A site built from helix and strand poses a mixed chemical problem. Charged side chains lie beside nonpolar ones and exposed backbone, and a binder must cover the nonpolar surface while giving partners to the polar groups it takes out of water. The target here is a nucleotidyltransferase domain-containing protein from Methanomicrobiales, and the binder is a nanobody. All structures and binding effects are computed estimates that only experiment could confirm.

Target sequence: MDLLTPHSLSPAEKDVILHKITCYFFKKNEIIAGVLFGSFAEGTFRDIDIGLVLDNSFNPPRYYEQRLERELSNLIHFPLDIRVLNTAPLRFVYQVLKKQKVIFCSNQNAFSSFESRILREYLDYSYYLNRYRRELVGII

Starting nanobody: QVQLVESGGGLVQAEGSLRLSCLVSGDEFRIAVLGWYRQAPGKQREFVARILPAGTTDYADSVRGRFTISKDNSKKTLYLQMGSLQPEDTAVYYCRLVGDDDYWGQGTQVTVSS

The predicted pose of the binder on its target:
Amino acid sequence: MDLLTPHSLSPAEKDVILHKITCYFFKKNEIIAGVLFGSFAEGTFRDIDIGLVLDNSFNPPRYYEQRLERELSNLIHFPLDIRVLNTAPLRFVYQVLKKQKVIFCSNQNAFSSFESRILREYLDYSYYLNRYRRELVGII
Amino acid sequence: QVQLVESGGGLVQAEGSLRLSCLVSGDEFRIAVLGWYRQAPGKQREFVARILPAGTTDYADSVRGRFTISKDNSKKTLYLQMGSLQPEDTAVYYCRLVGDDDYWGQGTQVTVSS
Repeated sequence: MDLLTPHSLSPAEKDVILHKITCYFFKKNEIIAGVLFGSFAEGTFRDIDIGLVLDNSFNPPRYYEQRLERELSNLIHFPLDIRVLNTAPLRFVYQVLKKQKVIFCSNQNAFSSFESRILREYLDYSYYLNRYRRELVGII
Repeated sequence: QVQLVESGGGLVQAEGSLRLSCLVSGDEFRIAVLGWYRQAPGKQREFVARILPAGTTDYADSVRGRFTISKDNSKKTLYLQMGSLQPEDTAVYYCRLVGDDDYWGQGTQVTVSS
């Protein structure tokens, strides 16, 4: 396994990988949605980047992401970077949701509520940050 | 066990439109990765469009903005709306279902005259 060398797959090969990922996550009751981001969706890639939205009532155990990465990597034979979005930094989550490709969604209402909350929080954060930056520019 | 039947191909003038349909038998439709591929004479089969179980779509650059993939889970039918057709779009179009196994339809001919 050479993490420094990008991988290249045909569209037909990517479809098989995407189905295997979908089936794996579909069996996990705690997972509301899976979001593909990064270079796998667009071209050559080093790993497959996936954001997960979990049910709010689920408390992921320690090393949850690493366990999923290992299990799924054994099925598809490519390295993955799996990130739980519920507790990730706000700016990162916003960027993932803005240009993401949703590969799996088991609860559209819960996912839409998550998206709306992140957008609202990001707009609030962006408003306060811009006001703070204006005040700094006035000093400098 | 899974069967895919394409329809809607035919002869159309340049700048015209066609809608392809693919009727799918079997239980895997909702969770499958579904797509359209095409093969022009003397060329290799190439990707046209895909639709993921969540409804997210992706297109080859050559058709982006002109073609629209969609599906109807209740009818187990995959669609390809083709607009602004050009002679270069002439090909046999295949629907594909990627589930537990990989399934292809028999293909439908699309011919675009200049």

Residues are numbered sequentially along each chain, without an antibody numbering scheme. In the starting model, the binder's Y37, R50 and R96 converge on the target's helical D15, while the binder's CDR2 lies against the strand containing the target's K101 to F104. Each candidate is compared with the parent, the best design so far.

The first replacement is G99->N in CDR3, and predicted affinity falls sharply. In the parent, the backbone of G99 hydrogen bonds to the target's H19, but the candidate has no reliable bound model. Glycine allows close approach and backbone angles that other residues find costly, so even a small polar side chain may disturb this loop.

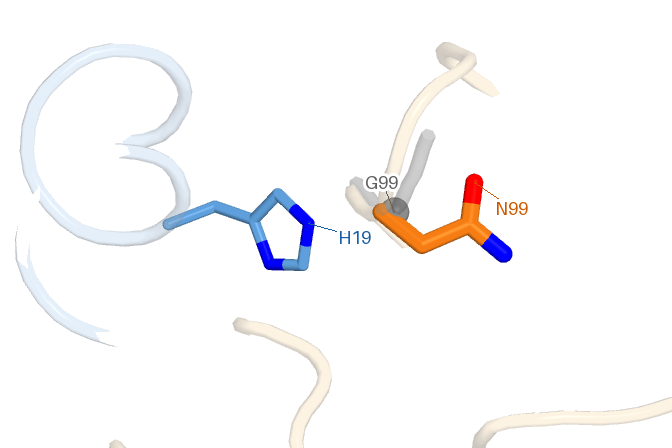
G99->N beside the target's H19, with the old side chain in gray, the new one in orange and target residues in blue. These views use one predicted model apiece and draw its polar contacts as dashes; the text counts only contacts that most of the models share.

With L52->F in CDR2, the nanobody is predicted to bind much worse. The parent's leucine rests against I103 of the target's strand, and phenylalanine yields no dependable complex. Both are hydrophobic, which suggests that shape matters here: a flat, rigid ring cannot simply stand in for a branched chain.

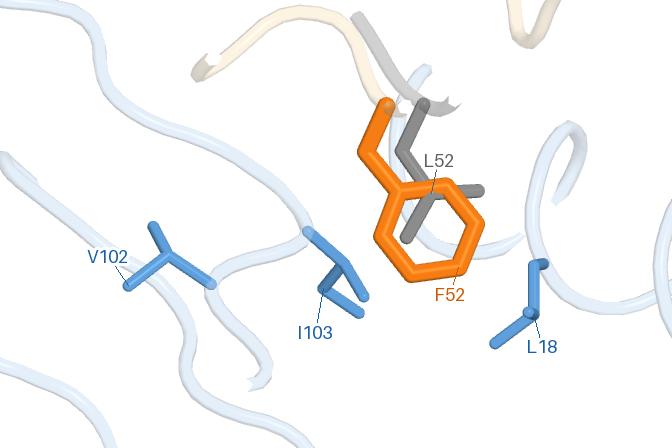
L52->F with the target's L18, V102 and I103.

V33->E, in CDR1, gives a far poorer predicted binder. The valine lies against the target's D15, L18 and H19, whereas the glutamate candidate cannot be placed with confidence. A likely cause is that it brings a carboxylate into a sheltered spot next to the negative charge of the target's D15.

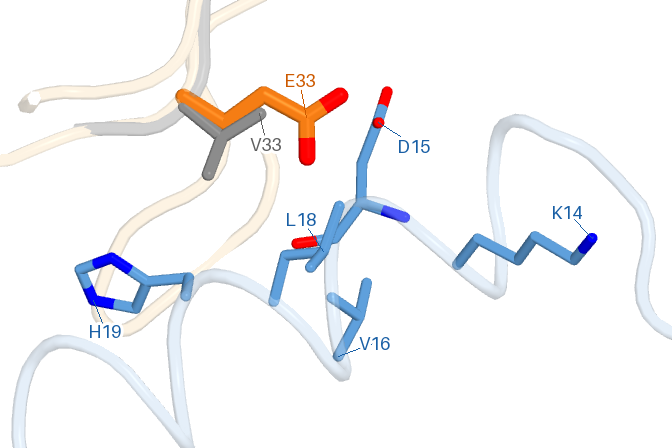
V33->E, overlaid on the parent's pose, with the target's K14, D15, V16, L18 and H19.

Pairing L52->S with D58->E in CDR2 greatly decreases predicted affinity. In the parent, these positions supply packing against the target's I103 and a salt bridge to its K101. No trustworthy pose remains. Serine gives up most of leucine's nonpolar surface, and glutamate keeps the charge at a longer reach, but their effects cannot be separated.

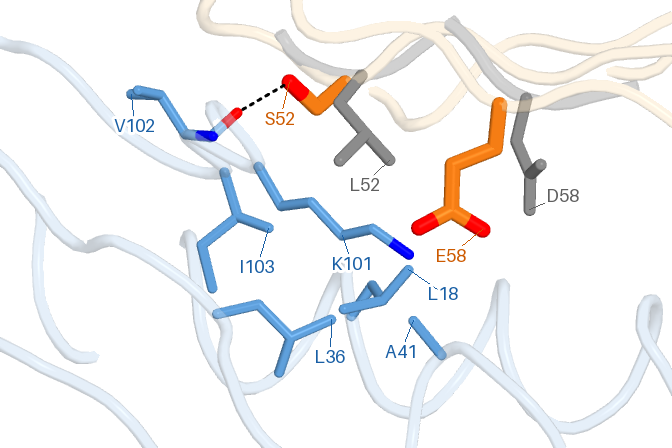
L52->S and D58->E with the target's L18, L36, A41, K101, V102 and I103.

The next candidate combines T57->S in CDR2 with V98->M in CDR3 and is predicted to bind far worse. T57 only grazes the target's K101, whereas V98 sits against the target's D15, V16 and H19 and hydrogen bonds to that histidine through its backbone. The candidate's placement is uncertain. Its longer methionine is the more plausible cause, although neither replacement is isolated.

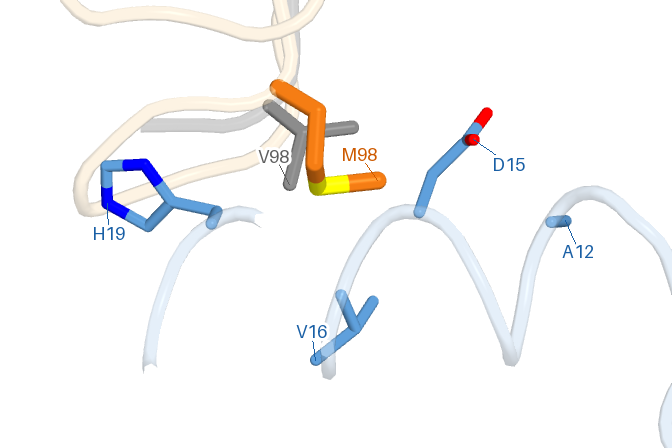
V98->M with the target's A12, D15, V16 and H19.

For V98->Y alone, predicted affinity also falls steeply. The valine's close fit against the target's helix gives way to a complex that cannot be modelled reliably. Taken with the methionine candidate, this suggests that position 98 has room for a compact side chain and little more.

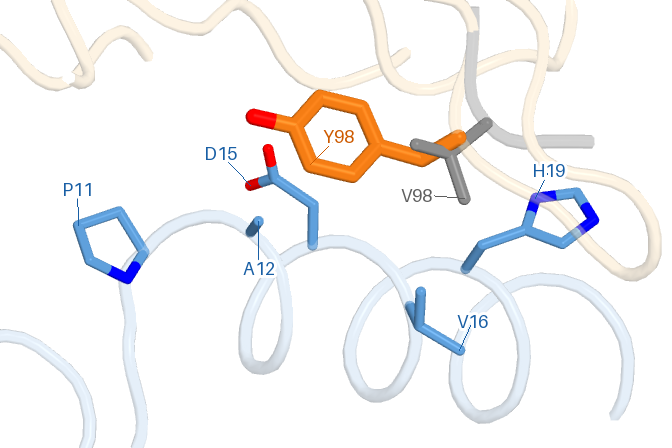
V98->Y, overlaid on the parent's pose, with the target's P11, A12, D15, V16 and H19.

Together, L52->Y and D58->Q make a much poorer predicted binder. Tyrosine puts a ring where leucine meets the target's I103, and glutamine removes the charge that pairs with the target's K101. With no credible pose, either could be responsible, though the earlier phenylalanine result suggests that a ring at position 52 may be enough.

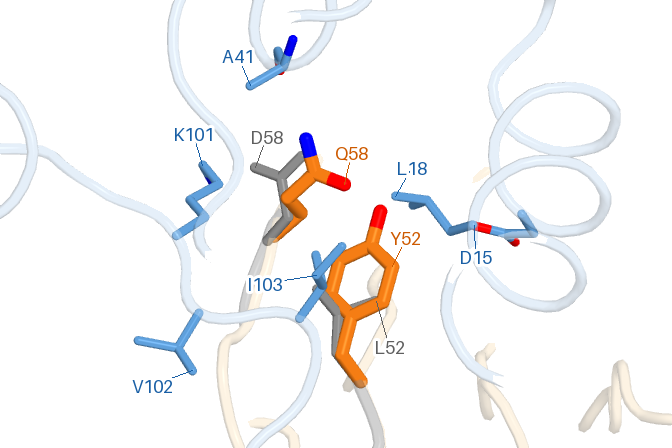
L52->Y and D58->Q, overlaid on the parent's pose, with the target's D15, L18, A41, K101, V102 and I103.

When A54->E is made in CDR2, predicted affinity decreases sharply. The alanine touches the target's V102, I103 and F104, and the glutamate candidate finds no well-defined binding mode. Against this nonpolar stretch, a carboxylate would probably shed water without gaining a compensating partner.

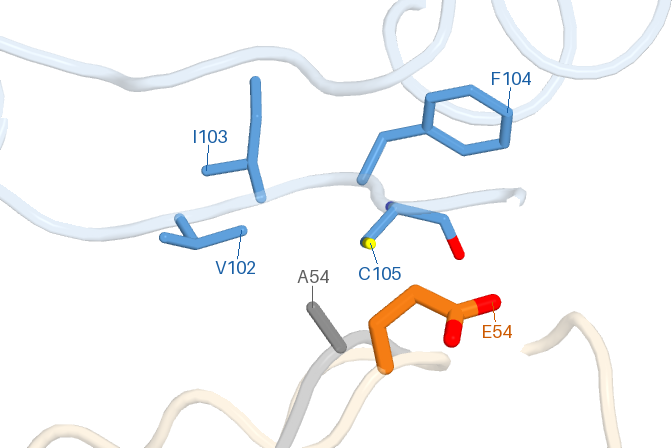
A54->E with the target's V102, I103, F104 and C105.

At the same position, A54->W increases predicted affinity. Tryptophan keeps alanine's contact with the target's F104, trades V102 and I103 for the target's T22, F26 and C105, and hydrogen bonds to the backbone of C105. Elsewhere, the binder's R50 gains packing against the target's L18, while the backbones of the binder's I31 and V98 lose their hydrogen bonds to the target's H19.

The indole spans helix and strand, and the added burial apparently outweighs those losses. Since a larger residue fits, glutamate's difficulty was probably charge rather than size. This candidate becomes the parent.

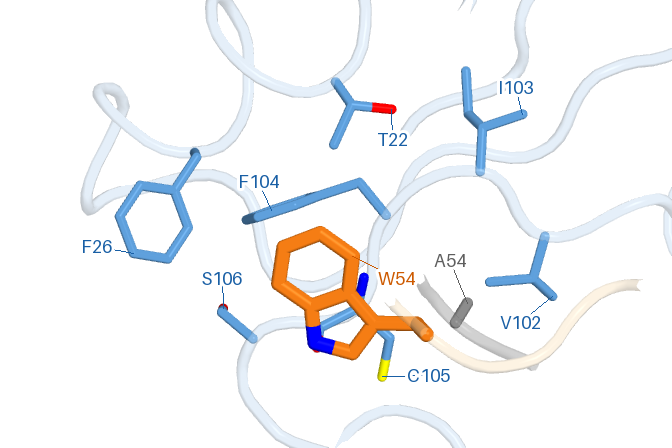
A54->W with the target's T22, F26, V102, I103, F104, C105 and S106.

Adding T56->D and D58->W in CDR2 gives a better predicted binder. Like threonine, the aspartate at 56 touches the target's K101 and hydrogen bonds to the backbone of its V102, and it now packs against V102 too. Position 58 exchanges its salt bridge to the target's K101 for broad contact with the target's L18, L36, F40, A41 and K101. The backbone of the binder's T57 also gains a hydrogen bond to that lysine.

A salt bridge exposed to water is often worth little, so covering a largely nonpolar patch may be a profitable exchange. This comparison cannot divide the credit, and both replacements pass into the parent.

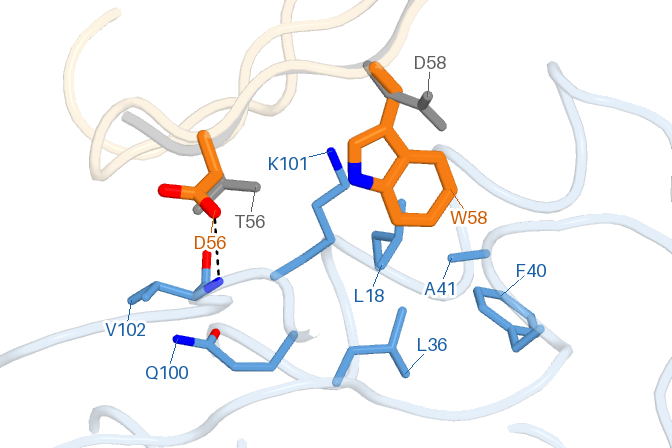
T56->D and D58->W with the target's L18, L36, F40, A41, Q100, K101 and V102.

With R96->H in CDR3, predicted affinity falls a long way. Arginine forms a salt bridge with the target's D15, packs against its A12 and hydrogen bonds to the A12 backbone. The candidate adopts a different pose, in which histidine merely brushes the target's S116. Shorter and mostly uncharged, histidine probably cannot maintain a network that helps to position the whole nanobody.

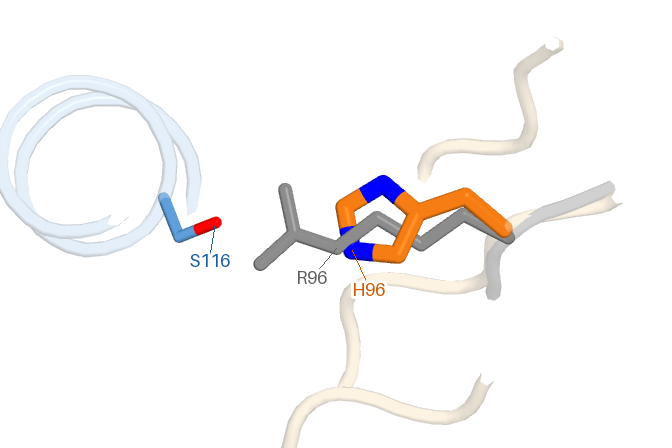
R96->H with the target's S116, the parent being overlaid on the new pose.

The candidate carrying D56->I is predicted to bind much worse. The aspartate lies against the target's K101 and V102 and hydrogen bonds to the V102 backbone, while isoleucine leaves no convincing complex. Threonine and aspartate both make that bond, which a hydrocarbon side chain cannot, so a small polar group seems to be needed at the strand's edge.

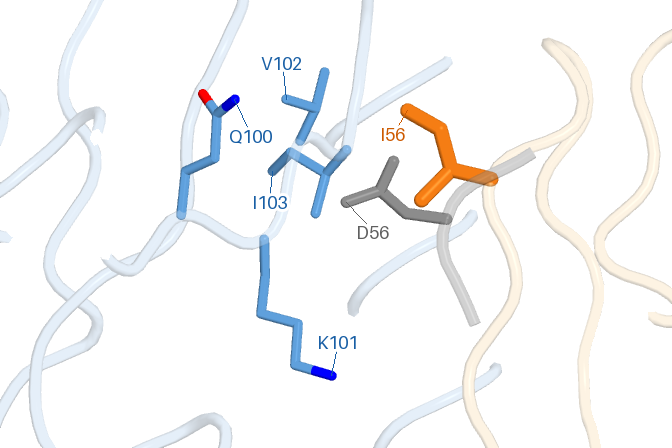
D56->I with the target's Q100, K101, V102 and I103.

L52->P lowers predicted affinity greatly. In the current parent, the leucine leans on the target's L18, and the proline candidate has no reliable placement. Proline shortens the side chain and constrains the backbone, and either change could distort CDR2. Every alternative tried at 52 is consistent with a need for leucine's particular shape.

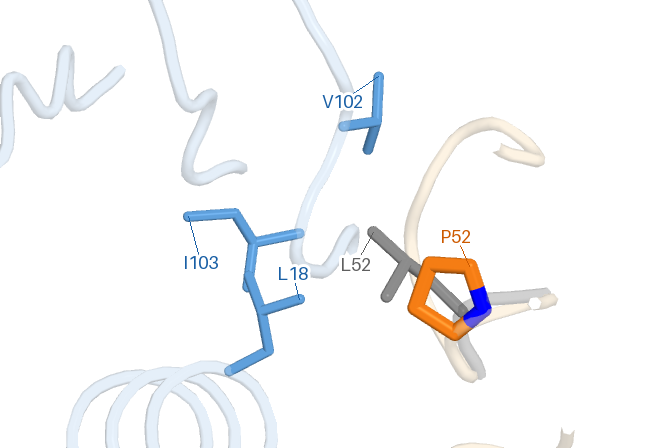
L52->P, overlaid on the parent's pose, with the target's L18, V102 and I103.

After W58->E, the nanobody is a poorer predicted binder. Glutamate still touches the target's K101 and forms a salt bridge with its K14, but tryptophan's contacts with the target's L18, L36, F40 and A41 disappear. The binder's R50 now presses against the like-charged K14 of the target, and the binder's Y37 loses its packing on the target's A12. This single replacement supports the inference that nonpolar coverage at 58 is worth more than an ion pair.

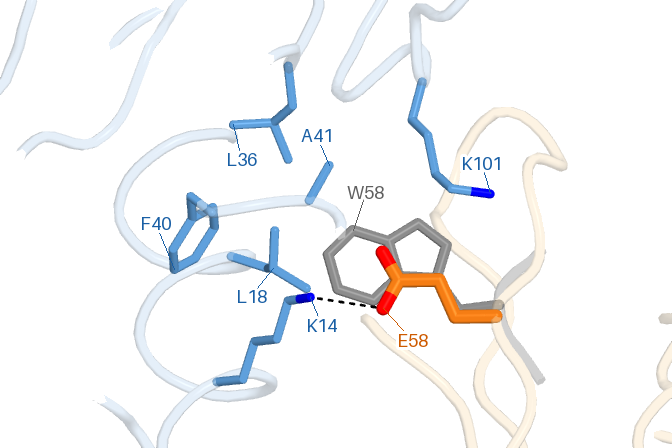
W58->E with the target's K14, L18, L36, F40, A41 and K101.

For T57->N, predicted affinity rises. The threonine's backbone hydrogen bond to the target's K101 is lost, and asparagine scarcely reaches that residue. The binder's Y37, P53 and W54 gain packing against the target's P11, T22 and C23, respectively. Meanwhile, the binder's V33 leaves the target's L18, and the W54 side chain loses its packing and hydrogen bond with the target's C105. These mixed changes offer no clear explanation, although the loop may settle differently. The candidate becomes the parent.

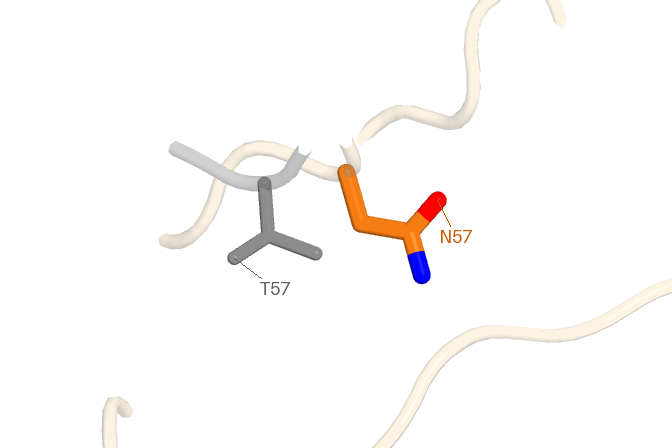
T57->N, with no target residue close enough to be drawn.

Restoring two starting residues through W54->A and D56->T decreases predicted affinity. Alanine touches the target's V102 and F104 but gives up tryptophan's packing on the target's T22, C23 and F26, along with a main-chain hydrogen bond to its C105. Threonine keeps the side-chain bond to the backbone of the target's V102, but loses the main-chain bond and packs on the target's K101 instead.

The binder's Y37 also loses contact with the target's P11. Renewed packing of the binder's V33 on the target's L18, and separation of the binder's R64 from the like-charged K101 of the target, evidently do not compensate. The earlier gain from A54->W alone points to the missing ring, though position 56 may contribute.

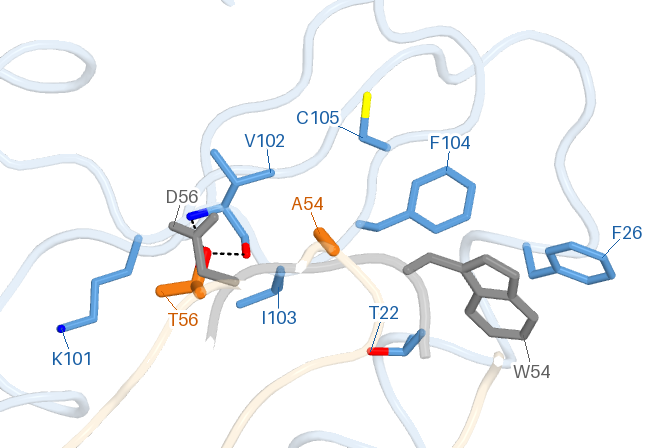
W54->A and D56->T with the target's T22, F26, K101, V102, I103, F104 and C105.

The best design overall carries A54->W, T56->D, T57->N and D58->W, all in CDR2. It has a confidently modelled interface and is predicted to bind far better than the starting nanobody.

Final nanobody: QVQLVESGGGLVQAEGSLRLSCLVSGDEFRIAVLGWYRQAPGKQREFVARILPWGDNWYADSVRGRFTISKDNSKKTLYLQMGSLQPEDTAVYYCRLVGDDDYWGQGTQVTVSS

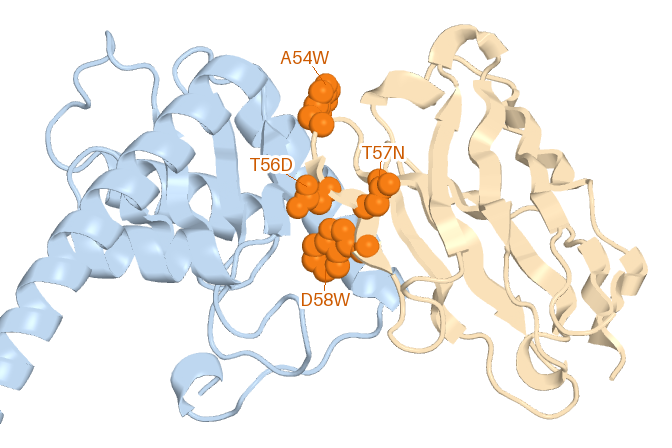
The final complex, with the target in pale blue, the binder in pale orange and side chains that differ from the start as orange spheres.

For this target, the predictions favor a polar anchor on the helix combined with broad nonpolar coverage nearby. The binder's R96, accompanied by R50 and Y37, engages the target's D15 and the backbone at P11 and A12. Compact residues suit binder positions 33, 98 and 99 around the target's H19, and leucine suits position 52 against the target's L18 and I103. Tryptophan is favored at 54, facing the target's T22, C23, F26 and F104, and at 58, facing its L18, L36, A41 and K101. Position 56 prefers a small polar side chain that can bond to the backbone of the target's V102, and asparagine is favored at 57 for less evident reasons.

The predictions disfavor glutamate at binder positions 33, 54 and 58, added bulk at 98 and 99, rings or proline at 52, a purely nonpolar residue at 56, and loss of the arginine at 96.